# Fitting a helical minibinder to a DUF3343 domain

A surface that mixes hydrocarbon with charge poses a chemical problem: a binder has to cover the greasy parts while leaving polar groups with either a partner or access to water. The target here, a DUF3343 domain-containing protein from Evtepia sp., offered such a surface, built from helix, strand and loop. All structures and outcomes below are model predictions, and none was checked by experiment.

Target sequence: MMVYLIMCRSLTYAQRVANALERGGIPARVLRSPEELSPAGCSYSVKIAQRNLARALTILHGARLPYLGIYVNSAGYGYQEVTP

Starting binder, 94 residues: QNLSAEAADLREQGEDLKELFRQFRNNGRSDPALIQSVLLVLNAFYIDVADSPGLRKAIQKIKNKFQKAVKDGDDDDLDDLDDDLDDFIRALAQ

Here is the predicted structure of the unmutated complex.
């Protein structure tokens, strides 16, 4: 099962993102970003199931909530950034 | 069956992509965040349908058309994209 991480610049933004997604019916969990995505260990991410990405982005756009990037776990070997 | 459940999930995400595209058309043709959101979902679909060369080709075609429409598309170009998105979603059921 593939999951997406919505990388945020701070715990506060990650909590706001997760709360907005939950209010929109999307299960969302705040976690400390994996070290390979944040070498300084200072970022937080919001984890969502793969099927919910488009709806999540719709919600975040409507709520004007910024994020740093979207990452997917590929084959259990690490995270890949989904680039525009 | 597992394929049926995955197809339903992919179609639901496709309908959500259409909603993002509607927001682009109505509110955000020059909004970098909304443009980025559409492209992110298209690239996520590209990853999700890795085992289907036909679906990957359809996604790449839609992405190329979207990038051109961002620059100078008119309503006919956007209607064409809507049709391509509908076709892609129907293909996910197969």
């Amino acid at each position: 099962m593939m999951v997406y991480l919505i990388m945020c610049r701070s715990l506060t933004y990650a909590q706001r993102v997760a709360n907005a997604l939950e209010r929109g019916g999307i299960p969302a969990r705040v976690l400390r970003s994996p070290e390979e995505l944040s070498p300084a260990g200072c970022s937080y991410s919001v984890k969502i199931a793969q099927r919910n990405l488009a709806r999540a982005l719709t919600i975040l756009h409507g709520a004007r909530l910024p994020y740093l990037g979207i990452y997917v776990n590929s084959a259990g070997y690490g995270y890949q950034e989904v680039t525009p | 069956q597992n394929l049926s459940a995955e197809a339903a999930d992919l179609r639901e995400q496709g309908e959500d992509l259409k909603e993002l595209f509607r927001q682009f058309r109505n509110n955000g043709r020059s909004d970098p965040a909304l443009i980025q959101s559409v492209l992110l979902v298209l690239n996520a679909f590209y990853i999700d349908v890795a085992d289907s060369p036909g679906l990957r080709k359809a996604i790449q075609k839609i992405k190329n058309k979207f990038q051109k429409a961002v620059k100078d598309g008119d309503d006919d170009d956007l209607d064409d994209l809507d049709d391509d998105l509908d076709d892609f979603i129907r293909a996910l059921a197969q």

The binder's first helix faced the target's R51, A54 and R55, while its second ran past H61 and L57 toward the strands and the V82–P84 tail. A script chose the swaps, making each candidate from the parent, the best design up to that point. Swapped positions always belong to the binder.

## The contacts at target R51 and P84

The first candidate carried E12→W, replacing a glutamate that formed a salt bridge with the target's R51. Versus the parent, it was predicted to be an equally good binder. The tryptophan lay against R51, so contact between ring and arginine may have made up for the lost charge pair. The parent was kept.

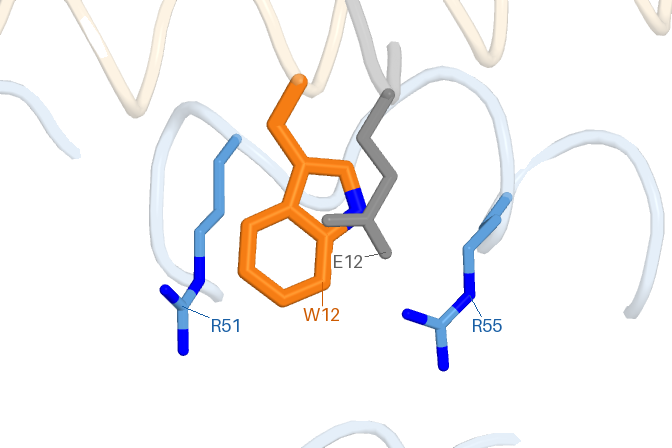
E12→W beside target R51 and R55, with the old side chain gray, the new one orange and target residues blue. These views use one predicted model apiece and draw its polar contacts as dashes; a bond that most other predictions lack is treated as absent in the text.

L39→F changed a leucine resting on the target's P84. The resulting binder was expected to hold about as tightly as the parent, which stayed. Phenylalanine met the same proline and found no new partner, suggesting that extra bulk had little to offer there.

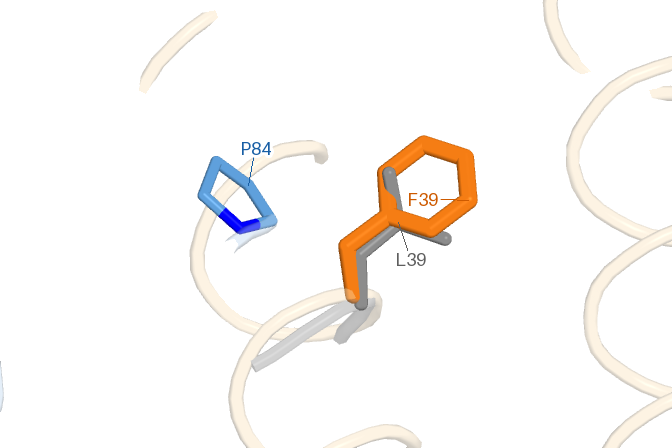
L39→F next to target P84.

## The middle of helix 2

Binder L40 sat among the target's L57, Y67, V82, T83 and P84. L40→F left the modelled hold on the target looser, and was dropped. The ring kept those neighbors and reached I70, while binder Q36 and S37 picked up target H61. The longer contact list did not explain the loss, though a rigid ring may have fitted this hollow awkwardly.

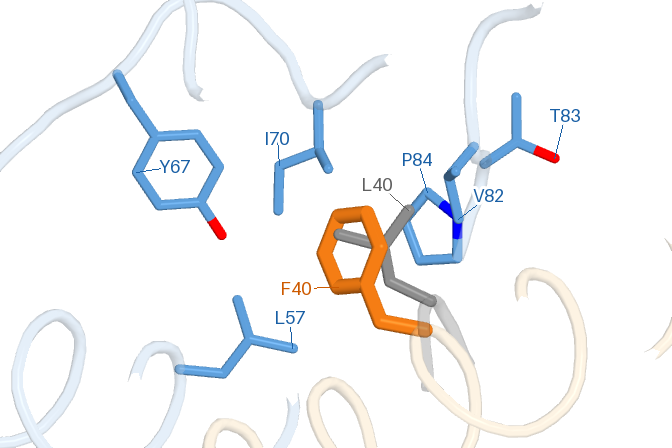
L40→F among target L57, Y67, I70, V82, T83 and P84.

Next came V41→R, at a valine touching the target's A54. This candidate performed far worse than the parent in the prediction and was discarded. No reliable bound arrangement emerged. A long, charged side chain probably could not be housed where a small hydrophobic one had met the target helix.

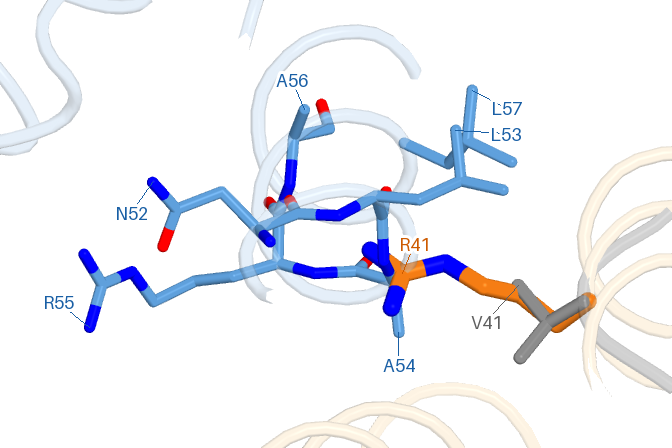
V41→R, laid onto the parent's pose, with target residues N52 through L57.

L39→M + I47→A altered both the leucine on target P84 and an isoleucine lying against target V72 and V82. The computed bottom line was binding essentially unaffected, so the parent stood. Methionine still touched P84, but alanine had no steady partner. Binder A44 and D48 lost their contacts with target Y4, and binder Q13 gained one with R51. Those contacts appeared dispensable here, although one swap could have masked the other.

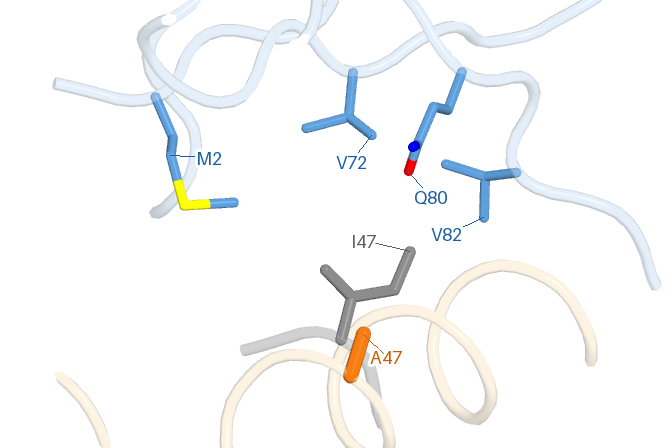
I47→A with target M2, V72, Q80 and V82.

## Around target H61 and the neighboring hollow

L34→F replaced a leucine leaning on the target's H61. The variant was probably no stronger or weaker than the parent, according to the model, and was not adopted. The ring kept the histidine contact, and binder Q13 again touched target R51. An aromatic partner for H61 apparently added little.

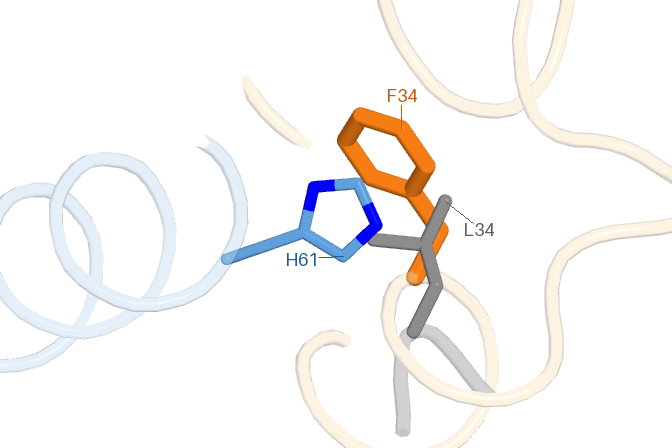
L34→F beside target H61.

With L34→N, the same leucine on H61 gave way to a small polar residue. Predicted binding was about as tight as that of the parent, which was retained. Asparagine only grazed the histidine, while binder V41 gained contact with target L53. Taken with the phenylalanine result, this suggested that position 34 contributed little.

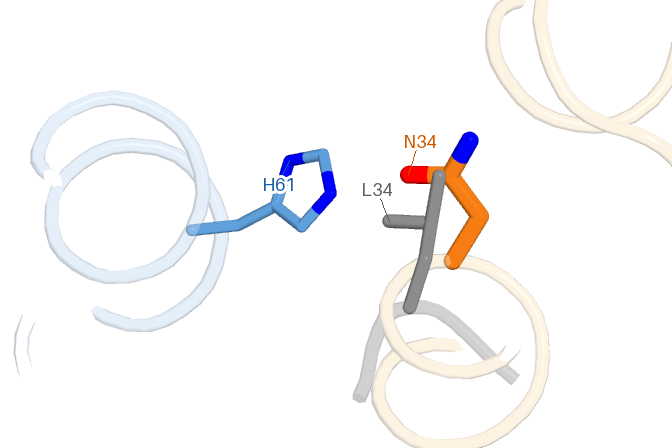
L34→N beside target H61.

L40→E put a carboxylate in place of the leucine nestled between target L57, Y67 and the tail. It left the predicted hold far looser and was rejected. The model could not place this binder with confidence. Glutamate would have had to give up water in largely nonpolar surroundings, a likely reason for the loss.

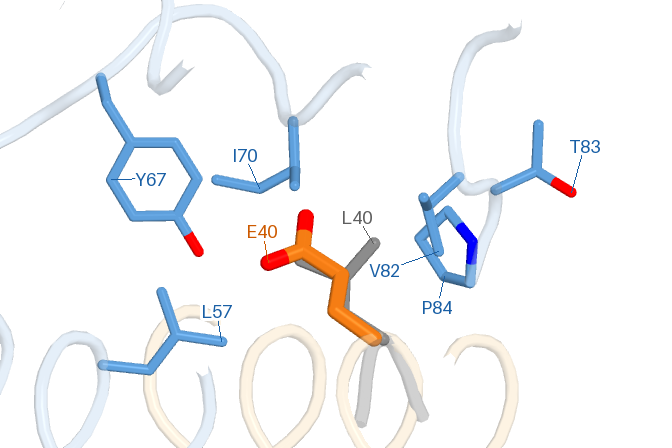
L40→E, laid onto the parent's pose, among target L57, Y67, I70, V82, T83 and P84.

## Helix 1 and the target's Q50–T58 stretch

Q13→L + L34→E changed a glutamine hydrogen-bonded to the backbone of target L53, along with the leucine on H61. The candidate performed far better than the parent in the computation and became the new parent.

L13 packed against target L53 and A54, whereas E34 made no lasting contact. Binder D9 and D16 formed salt bridges with target R51 and R55 respectively, and binder L10 reached Q50, while binder Q36 let go of P84. A hydrophobic residue at 13 may have seated helix 1 better. Since position 34 had been indifferent to other swaps, that reading was plausible, but neither swap was tested alone.

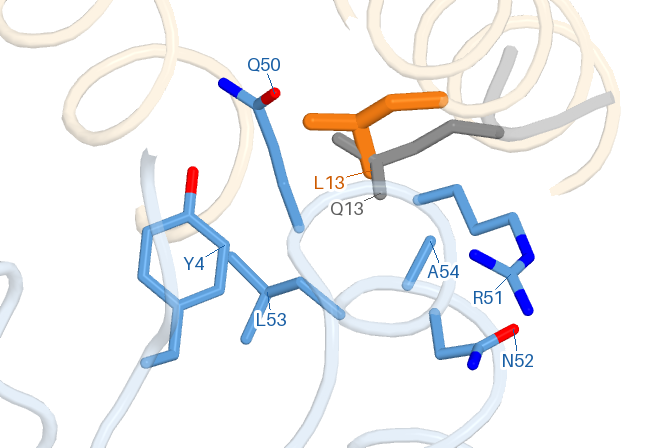
Q13→L with target Y4 and Q50 through A54.

L20→M exchanged a leucine that touched the target's A54 in this parent. On balance, predicted binding was unaffected, and leucine stayed. Methionine covered the same alanine, and binder Q36 returned to target P84. Either of these similarly sized nonpolar side chains seemed to serve.

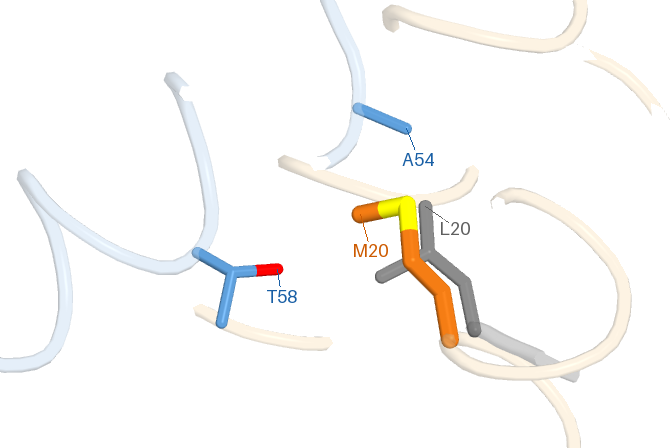
L20→M near target A54 and T58.

L20→W + A44→W enlarged two binder residues, which had rested on target A54 and V82 respectively. Versus the parent, this was predicted to be a much weaker binder, and it was set aside. No trustworthy complex was obtained. Crowding was the likely cause, especially where an indole replaced a methyl group, but the blame could not be assigned to either swap.

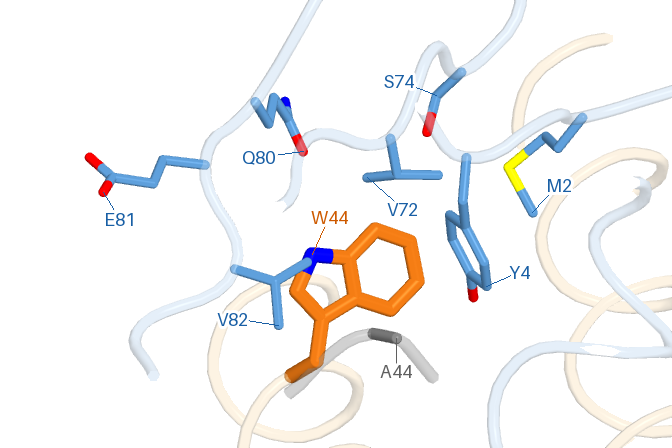
A44→W with target M2, Y4, V72, S74, Q80, E81 and V82.

L10→E was evaluated next, at the leucine touching target Q50. The result was modelled as a far looser binder than the parent and went no further. Glutamate found no stable partner. Binder D9 and E12 also lost their packing on target R51, and E12 lost a salt bridge to R55. The leucine may therefore have helped position the neighboring acidic residues.

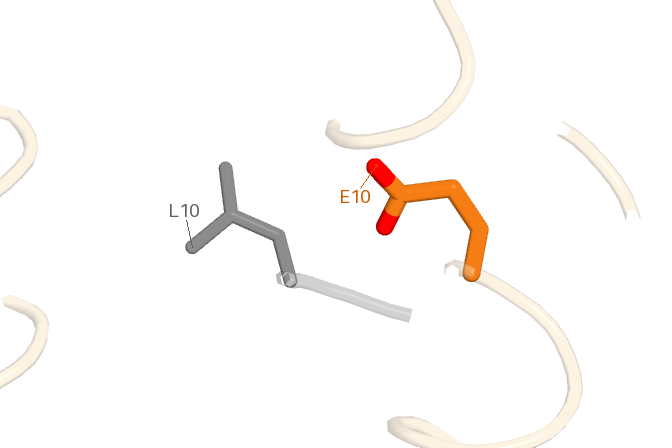
L10→E with the parent laid onto the new pose, and no target residue near enough to draw.

Binder D16 lay against the target's R55 and paired with its charge. D16→Y left the expected hold much looser, so aspartate was kept. The binding pose became uncertain. Tyrosine removed the negative charge and added a large ring close to the target helix, and either could have been responsible.

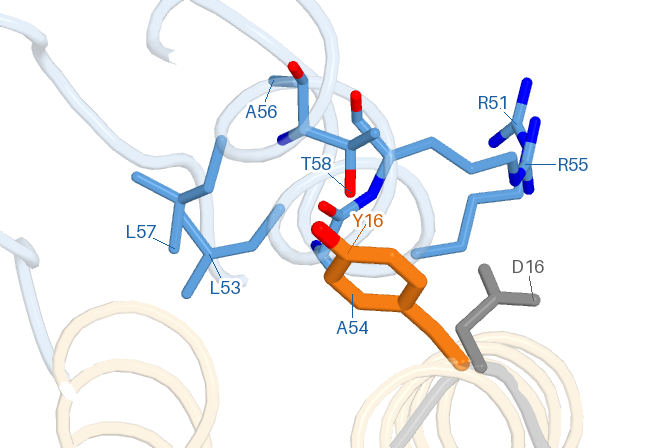
D16→Y, laid onto the parent's pose, with target R51 and L53 through T58.

D9→Y + L13→Q replaced the aspartate paired with target R51 and restored glutamine where leucine covered L53 and A54. The pair performed far worse than the parent in the model and was not carried forward. It gave no dependable pose. This was consistent with a useful leucine at 13, but the simultaneous loss of the acid at 9 prevented a clean test.

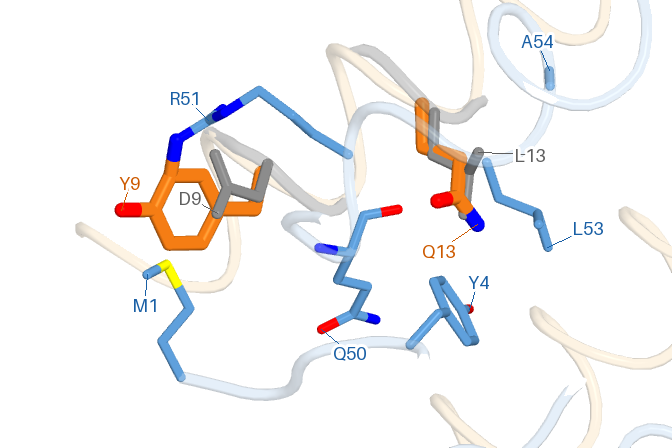
D9→Y + L13→Q with target M1, Y4, Q50, R51, L53 and A54.

D16→G removed the side chain that bridged to target R55. The predicted bottom line was poorer binding, and the parent remained. Glycine just brushed target T58, and the binder shifted: its L13 gained R55 and T58 and its L20 gained H61, while its D9 and L10 lost R51 and Q50. With both a larger and a smaller replacement faring badly, the aspartate probably helped keep helix 1 in register. Glycine may also have loosened the helix itself.

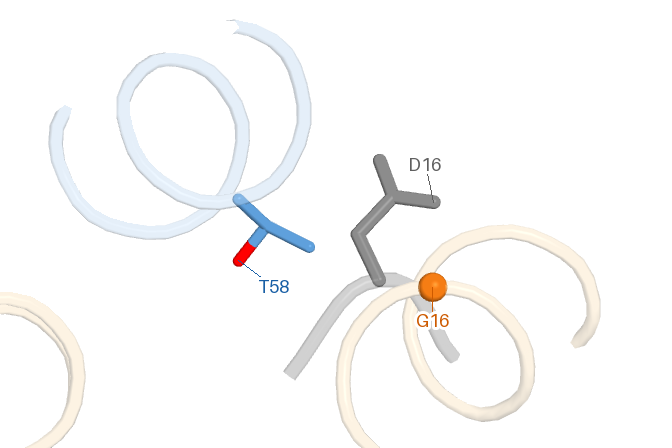
D16→G near target T58, with the parent laid onto the new pose.

## Helix 2 against the tail and strands

L40→I changed the branching of a side chain that now touched target L57, V82, T83 and P84. The variant was predicted to be the stronger binder and took over as parent.

Isoleucine added target L53 and I70 while giving up V82. Binder N43 moved its hydrogen bond from the backbone of target T83 to that of V82. Binder D16 gained A54 and Q36 gained P84, although D9 lost its salt bridge to R51. Alongside phenylalanine and glutamate, this result suggested that the hollow preferred a compact aliphatic group and was sensitive to its shape.

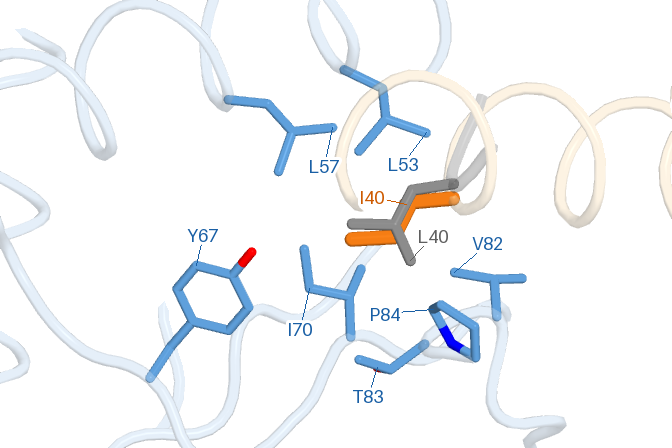
L40→I among target L53, L57, Y67, I70, V82, T83 and P84.

D48→A trimmed an aspartate that touched the target's M2 and hydrogen-bonded to its Y4 and Q50. The resulting binder was computed to be tighter than the parent and replaced it. Alanine kept only the M2 contact, and binder I40 traded target I70 for V82. The hydrogen bonds may not have repaid the cost of partly burying a carboxylate, and alanine also suits a helix better.

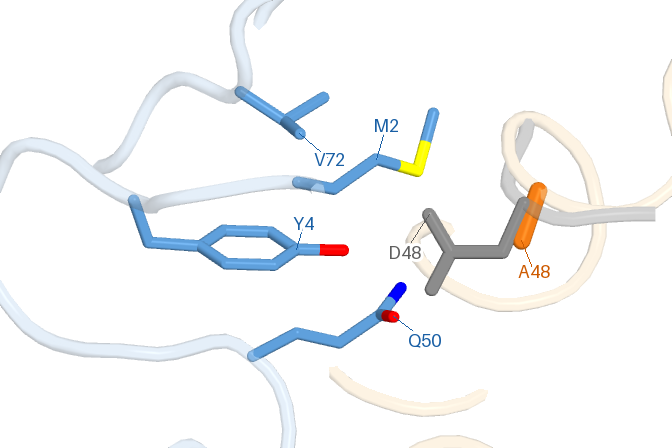
D48→A with target M2, Y4, Q50 and V72.

## What this surface asked of a binder

The best design combined Q13→L + L34→E + L40→I + D48→A. It had a confidently modelled interface and was predicted to bind far better than the starting design.

Its sequence: QNLSAEAADLRELGEDLKELFRQFRNNGRSDPAEIQSVLIVLNAFYIAVADSPGLRKAIQKIKNKFQKAVKDGDDDDLDDLDDDLDDFIRALAQ

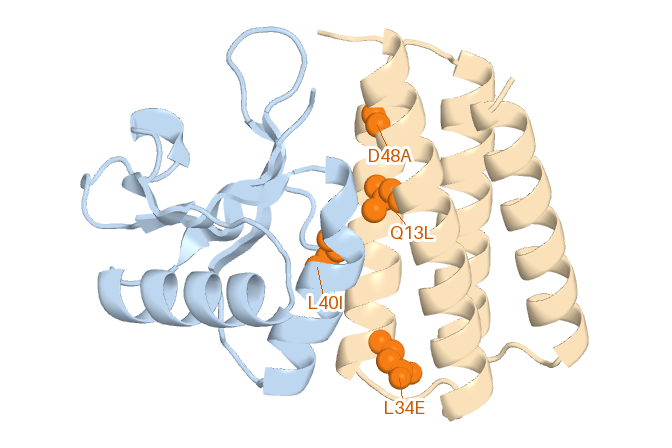
The whole final complex, with the target pale blue, the binder pale orange and side chains that differ from the start as orange spheres.

On helix 1, the predictions favored leucine at 10 against target Q50, aspartate at 16, and leucine or methionine at 20 over target A54. Leucine at 13 and an acid at 9, facing target R51, were supported only by paired swaps. The final model showed the D9–R51 salt bridge but neither a steady L13 contact nor the D16–R55 bridge, so the roles of 13 and 16 remained less certain.

On helix 2, they favored isoleucine at 40, between target L53, L57 and the tail, and alanine at 48 beside target M2. Small nonpolar V41 and A44 completed that face. Binder A33, Q36, S37 and N43 supplied hydrogen bonds to target H61, Y67 and the V82 backbone, though they were never varied. Positions 12, 34 and 39 tolerated the swaps tried.

The predictions argued against glutamate at 10 or 40, arginine at 41, phenylalanine at 40, tyrosine or glycine at 16, and tryptophans at 20 and 44 together. Overall, they favored compact hydrophobic side chains at the center of the interface, with acids placed near the target's arginines.